An aspartate on one helix of TcsR, an RNA polymerase sigma factor from Paeniclostridium sordellii, lies where two loops of a nanobody meet the target's surface. Nearby, methionine, proline and leucine form a greasy patch flanked by charged side chains.

The target sequence: MSNLYESIRKYKCGYIEEILNILDMFDPLLNKFQRNSCYEDMKSELSLFMFNLIDNFPLEKDCFKEDKFIINYIYKSLKNKFIQVNKLHQKVKSYETNIDIIWVNNCDYANLLSTVIFEDIIKDLTQNEKNILRKIYLHGLRESEISRELNISRQAVNKTHLRALEKLKN

The starting nanobody, 116 residues long: QVQLVESGGGLVQPGGRLRLSCAASGFTYIPSEMQWYRQSPGTERELVAAIMVVLGDTDYGDSVKGRFTISRDNAKTTVYLEMNSLKPEDTATYYCSATQLRRDYWGRGTQVTVSS

Numbering runs sequentially along each chain, without an antibody scheme. The aspartate is the target's Asp24, and every substitution is in the binder, whose variable loops are CDR1, CDR2 and CDR3. All structures and binding effects here are computed, and none has been tested experimentally.

## Position 27

The first design puts arginine in place of Phe27, and the predicted verdict is strongly destabilizing for binding. This CDR1 phenylalanine only grazes the target's Met1, yet the variant cannot be placed with confidence. Perhaps the ring supports the loop's own shape. The starting sequence remains the working design.

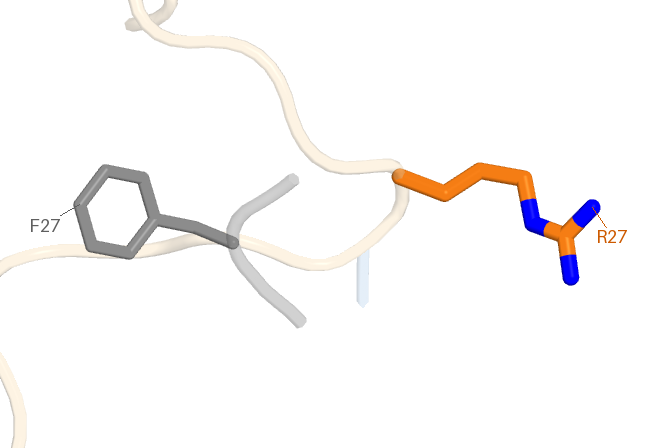
Arginine in place of Phe27, laid onto the earlier pose, with the old side chain gray, the new one orange and no target residue (otherwise blue) close enough to draw. Here and below, any dashes link polar atoms that lie close in one sampled model; the text counts only contacts that most of the models share.

## Position 100

Should arginine be adopted in place of Gln100, the target is expected to be held more tightly. The CDR3 glutamine just brushes the target's Asp24, whereas arginine hydrogen-bonds to its Asn21. A longer, positive side chain plausibly suits this polar, acidic spot. This becomes the working design.

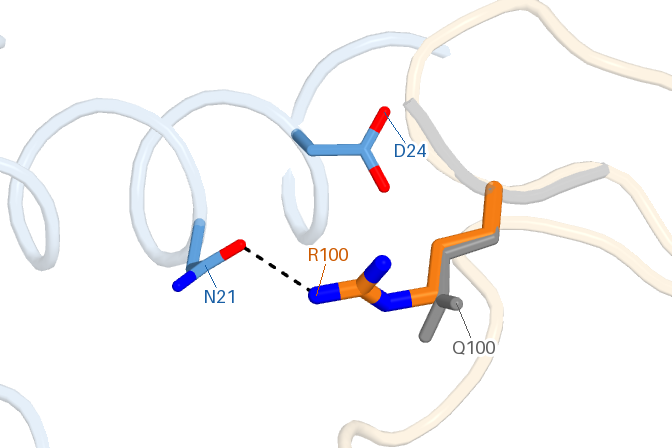
Arginine in place of Gln100, with the old binder laid onto the new pose, beside target Asn21 and Asp24.

## Positions 100 and 102

Once serine is introduced in place of Arg100 and isoleucine in place of Arg102, the nanobody becomes a far weaker binder in the model. No reliable pose emerges. In the working design, Arg100 bonds to the target's Asn21 and Arg102 forms a salt bridge with its Asp27, so either loss could matter.

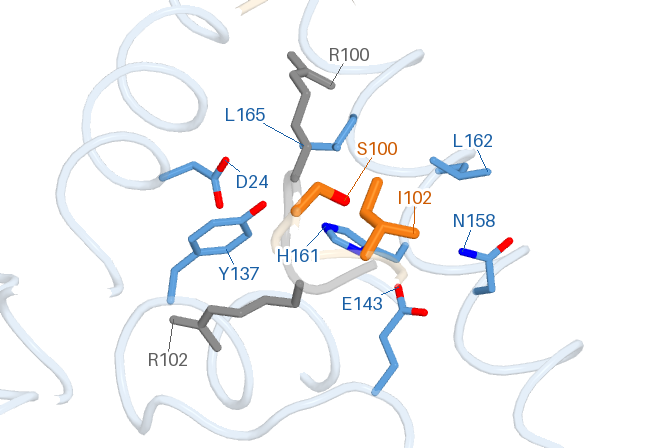
Serine at 100 and isoleucine at 102, laid onto the earlier pose, near target Asp24, Tyr137 and Glu143.

## Position 32

Asparagine in place of Ser32 is likely a wash for predicted binding. Both CDR1 side chains rest against the target's Asp24, Met25 and Pro28, and asparagine adds hydrogen bonds to Asp24, backbone included. Meanwhile, the binder's Ile30 gains contact with target Met1 and Arg102 loses a bond to the target's Ile136 backbone. These shifts may cancel, and serine stays.

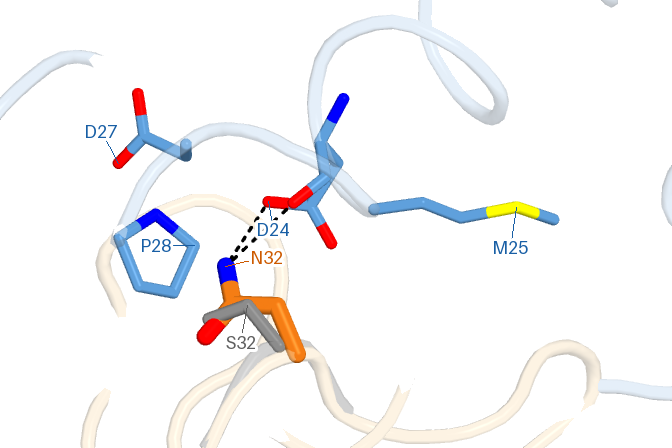
Asparagine in place of Ser32, with the old binder laid onto the new pose, beside target Asp24, Met25 and Pro28.

## Positions 55, 57, 101 and 102

This design has aspartate in place of Leu55, tyrosine in place of Asp57, phenylalanine in place of Leu101 and serine in place of Arg102. The computed verdict is heavily destabilizing, with no dependable pose. Leu55 in CDR2 normally lies against the target's Phe26, Leu29 and Tyr75, an unlikely home for a charge, though any of the substitutions could be responsible.

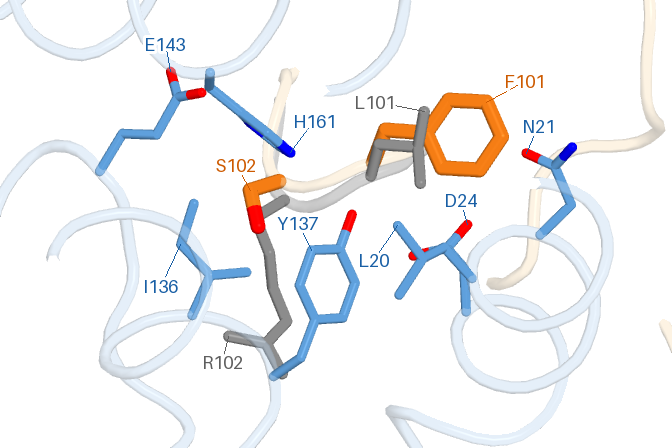
Phenylalanine at 101 and serine at 102, laid onto the earlier pose, near target Asp24, Ile136 and Tyr137.

## Positions 32 and 54

Should leucine go in place of Ser32 and phenylalanine in place of Val54, the predicted hold on the target is much weaker. Ser32 sits against the target's helix, and Val54 in CDR2 meets its Met25 and Ile71. The variant's placement is uncertain, but both replacements are bulkier, so crowding is possible.

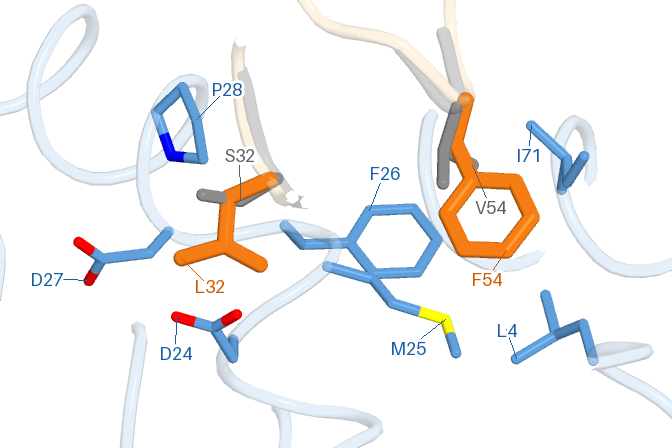
Leucine at 32 and phenylalanine at 54, laid onto the earlier pose, near target Met25, Pro28 and Ile71.

## Positions 27 and 52

Once valine stands in place of both Phe27 and Met52, predicted binding falls sharply and no clear pose remains. Met52 in CDR2 spreads across the target's Pro28, Leu29 and Lys32, which valine may be too short to cover. Phe27 has no steady target contact, but replacing it may again disturb CDR1.

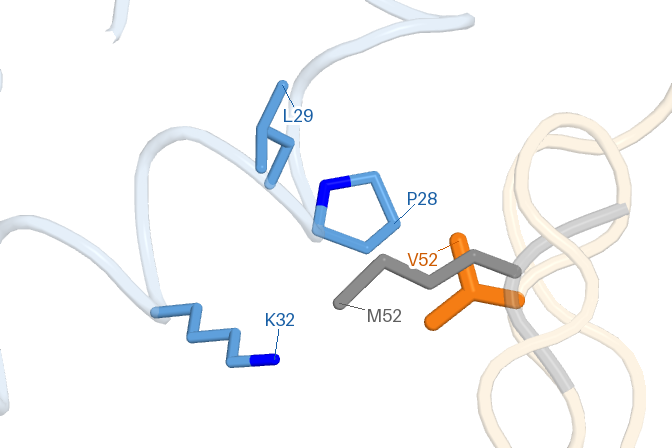
Valine in place of Met52, with target Pro28, Leu29 and Lys32.

## Positions 101 and 103

Isoleucine in place of Leu101, with asparagine in place of Arg103, is likely a major setback, and the model finds no convincing pose. Leu101 hydrogen-bonds through its backbone to the target's Asp24 and nestles against Asp24, Tyr137 and Leu165. Arg103 only skims the target. Isoleucine branches closer to the backbone, which might strain that bond.

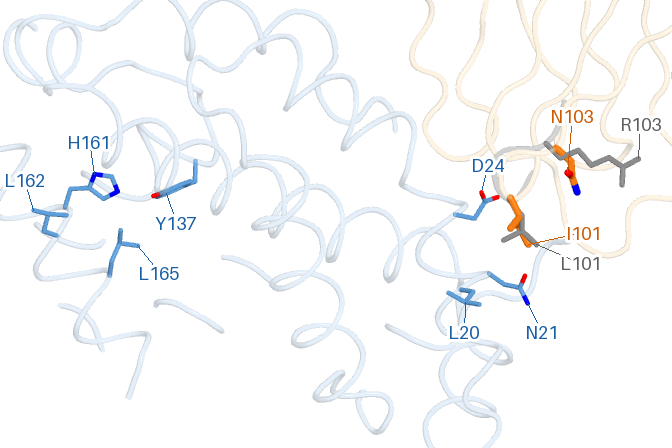
Isoleucine at 101 and asparagine at 103, near target Asp24, Tyr137 and Leu165.

## Positions 101 and 102

The substitutions are isoleucine in place of Leu101 and tyrosine in place of Arg102, and the prediction is severely destabilizing for binding. The pose is again unresolved. Isoleucine is shared with the previous design, which casts suspicion on it, but tyrosine also gives up the charge that pairs with the target's Asp27.

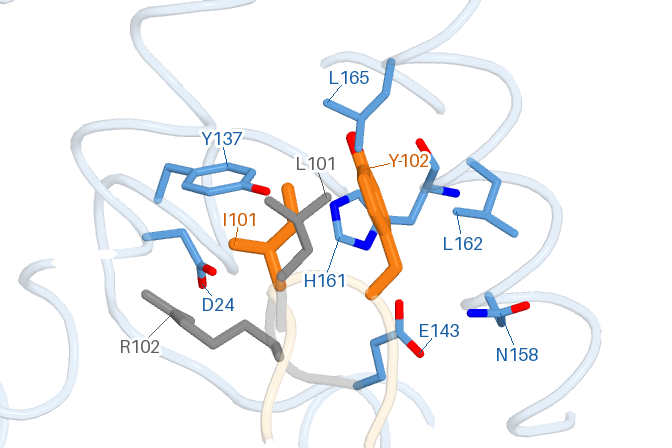
Isoleucine at 101 and tyrosine at 102, laid onto the earlier pose, near target Asp24, Tyr137 and Glu143.

## Positions 29 and 100

Should valine be adopted in place of both Tyr29 and Arg100, the target is expected to be held far more weakly. Tyr29 in CDR1 hydrogen-bonds to the target's Glu18 and Asn21, and Arg100 also reaches Asn21. Valine's side chain cannot make such bonds, which may explain why no firm pose appears.

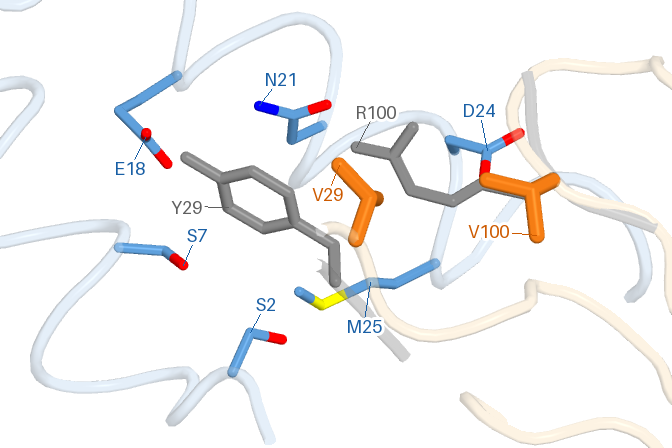
Valine at 29 and 100, laid onto the earlier pose, near target Glu18, Asn21 and Asp24.

## Positions 28, 32, 55 and 101

Once the binder carries valine in place of Thr28, threonine in place of Ser32, glutamate in place of Leu55 and valine in place of Leu101, it is modeled as much weaker, with no trustworthy placement. Thr28 hardly meets the target. Likelier causes include a charge beside the target's Leu29 and a shorter side chain at its Asp24.

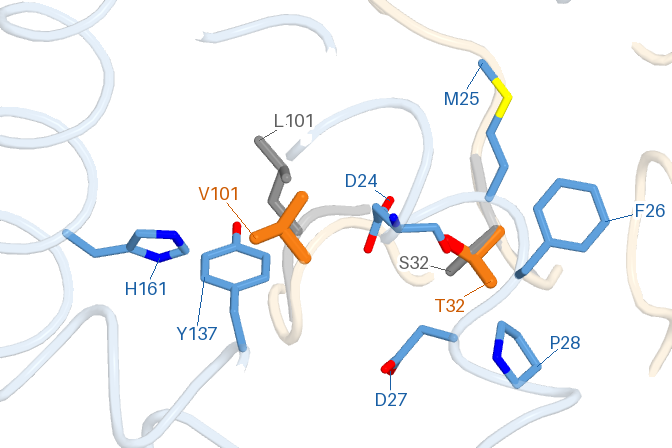
Threonine at 32 and valine at 101, laid onto the earlier pose, near target Asp24, Pro28 and Tyr137.

## Positions 101 and 102 again

Asparagine in place of Leu101, with valine in place of Arg102, is likely a large setback, leaving the predicted pose unsettled. Asparagine offers less greasy surface to the target's Tyr137 and Leu165, and valine cannot pair with its Asp27. Their effects cannot be separated.

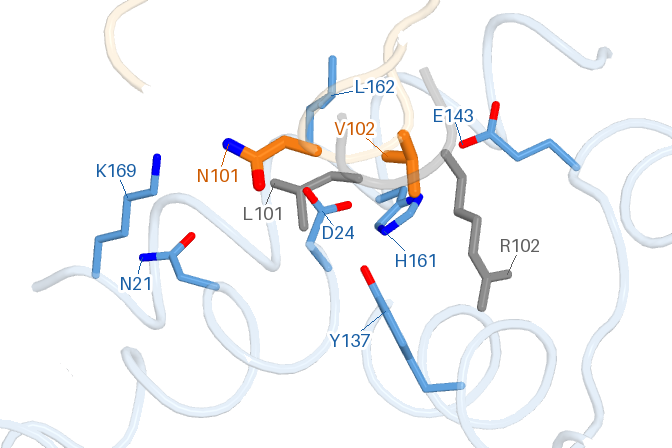
Asparagine at 101 and valine at 102, near target Asp24, Tyr137 and Glu143.

## Positions 29 and 32

For alanine in place of Tyr29 and threonine in place of Ser32, the computed verdict is strongly destabilizing. No credible pose is found. Alanine cannot bond to the target's Glu18 and Asn21 as tyrosine does, and threonine's extra methyl may fit poorly near its Pro28. The working design still differs from the start only by Arg100.

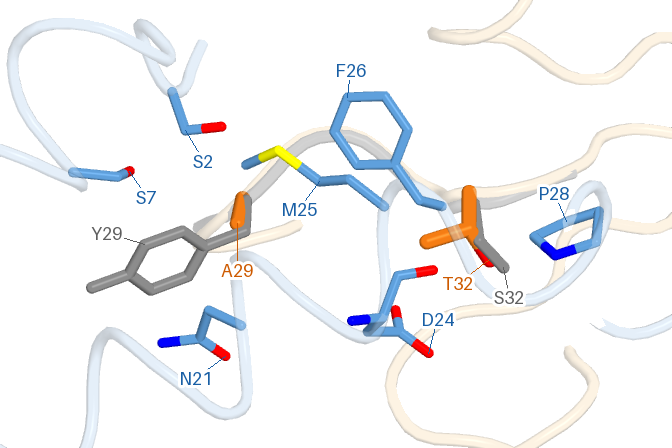
Alanine at 29 and threonine at 32, laid onto the earlier pose, near target Asn21, Asp24 and Pro28.

## Positions 32 and 54 again

Should asparagine be adopted in place of Ser32 and isoleucine in place of Val54, the target is predicted to be held more tightly. Asn32 again hydrogen-bonds to the target's Asp24. Ile54 keeps valine's contacts with target Met25 and Ile71 and also reaches Phe26.

Since asparagine alone was neutral, the gain probably comes from isoleucine filling this patch more fully, perhaps with asparagine's help. Both join the working design.

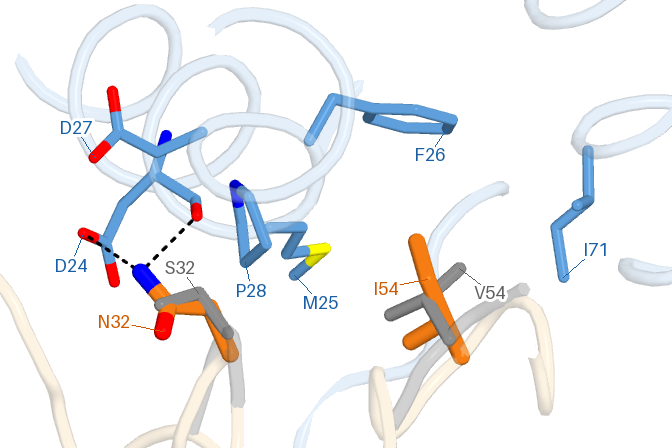
Asparagine at 32 and isoleucine at 54, with target Asp24, Met25, Phe26 and Ile71.

## Positions 29 and 101

Once histidine is introduced in place of Tyr29 and asparagine in place of Leu101, the nanobody becomes a far weaker predicted binder, with an uncertain pose. Histidine may be too short to bridge the target's Glu18 and Asn21, while asparagine puts a polar group where leucine meets its Leu165.

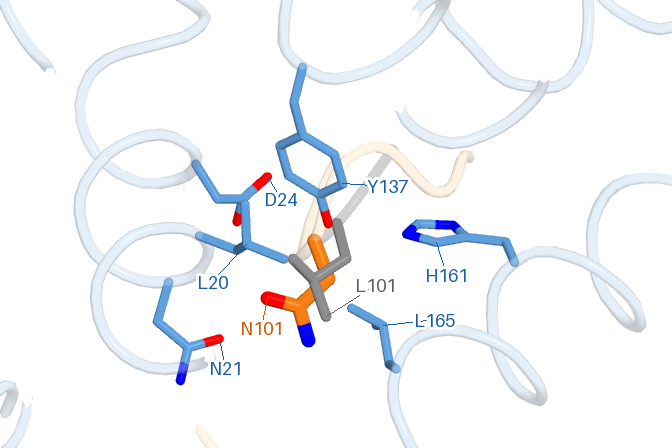
Asparagine in place of Leu101, near target Asp24, Tyr137 and Leu165.

## Positions 29, 100, 101 and 103

Tryptophan in place of Tyr29, glycine in place of Arg100, phenylalanine in place of Leu101 and histidine in place of Arg103 are together likely a serious setback. The model cannot settle on a pose. In the working design, Arg100 now forms a salt bridge with the target's Asp24 and Arg103 hydrogen-bonds to its Asn158. Glycine rules out that bridge, and the larger rings may crowd the interface.

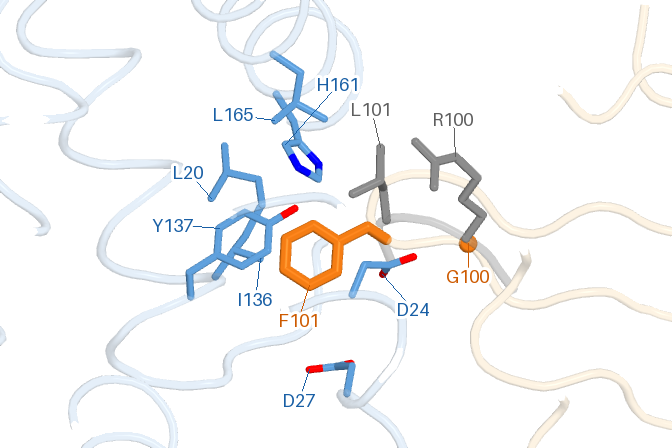
Glycine at 100 and phenylalanine at 101, laid onto the earlier pose, near target Asp24, Asp27 and Tyr137.

## Positions 30 and 102

With leucine in place of Ile30 and glutamine in place of Arg102, the predicted verdict is stabilizing for binding. Leu30 lacks isoleucine's contact with the target's Met1. Gln102 only brushes target Asp24 and Lys43, giving up the salt bridge to Asp27 and the bonds to the Ile136 and Gly140 backbone.

Those losses do not explain a gain. Arginine did sit near the positive Lys43, so relief of repulsion may help, though neither substitution is tested alone. Both are carried forward.

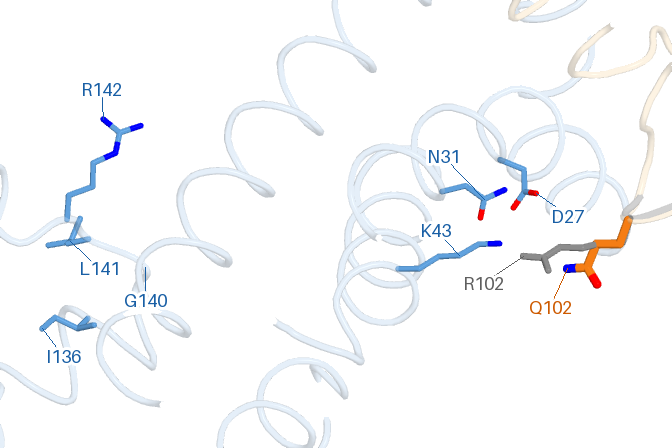
Glutamine in place of Arg102, near target Asp27, Lys43 and Ile136.

## Positions 29, 55, 56 and 104

Should the binder take arginine in place of Tyr29, isoleucine in place of Leu55, asparagine in place of Gly56 and asparagine in place of Asp104, the target is expected to be held more tightly. Arg29 trades tyrosine's hydrogen bonds for a salt bridge with the target's Glu18 and still leans on Asn21, though it comes near the positive Lys10.

Ile55 touches target Leu29 and Ile71 only lightly, and positions 56 and 104 have no steady contact before or after. The salt bridge is a plausible source of the gain, but it is not isolated. All four substitutions are kept.

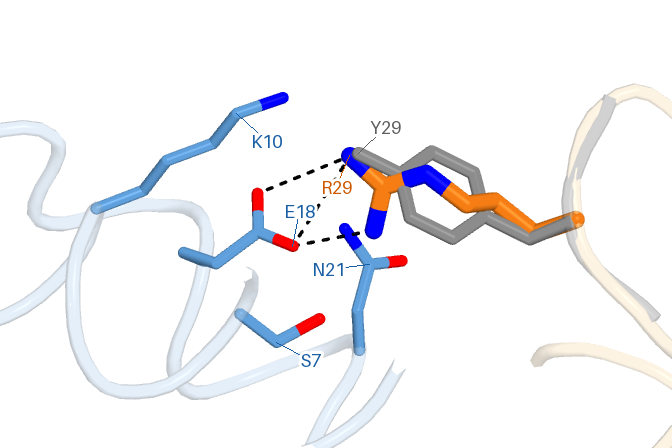
Arginine in place of Tyr29, with the old binder laid onto the new pose, near target Lys10, Glu18 and Asn21.

## What TcsR wants

That last design is the best overall, predicted to bind far better than the start and with a confidently modeled interface.

Its sequence: QVQLVESGGGLVQPGGRLRLSCAASGFTRLPNEMQWYRQSPGTERELVAAIMVIINDTDYGDSVKGRFTISRDNAKTTVYLEMNSLKPEDTATYYCSATRLQRNYWGRGTQVTVSS

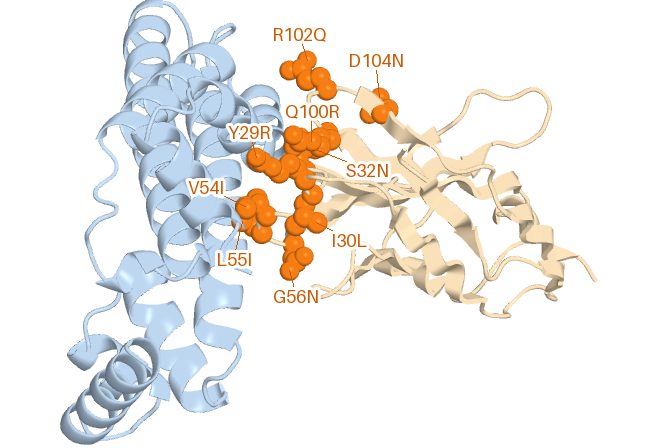
The whole final complex, with the target pale blue, the binder pale orange and the side chains that differ from the start as orange spheres.

The predictions favor a binder that surrounds the target's Asp24, using Arg100 for a salt bridge, Asn32 for hydrogen bonds and Leu101 for packing and a backbone bond. Arg100, which also bonds to target Asn21, is the only substitution predicted to help on its own. At binder position 29, they favor a long side chain with a polar tip, tyrosine or arginine, that reaches target Glu18.

Along the greasy patch, they favor flexible Met52 over target Pro28 and Leu29, and medium-sized Ile54 against target Met25, Phe26 and Ile71. At the edge, the binder's Asp57 pairs with target Lys32, and neutral glutamine is accepted at 102, near target Lys43.

The predictions argue against replacing the binder's Phe27 or Leu101, shortening its side chains at 29, 52 or 100, or putting an aromatic ring at 54 or an acid at 55. Apart from arginine at 27, these warnings come from combined substitutions, so each remains an inference.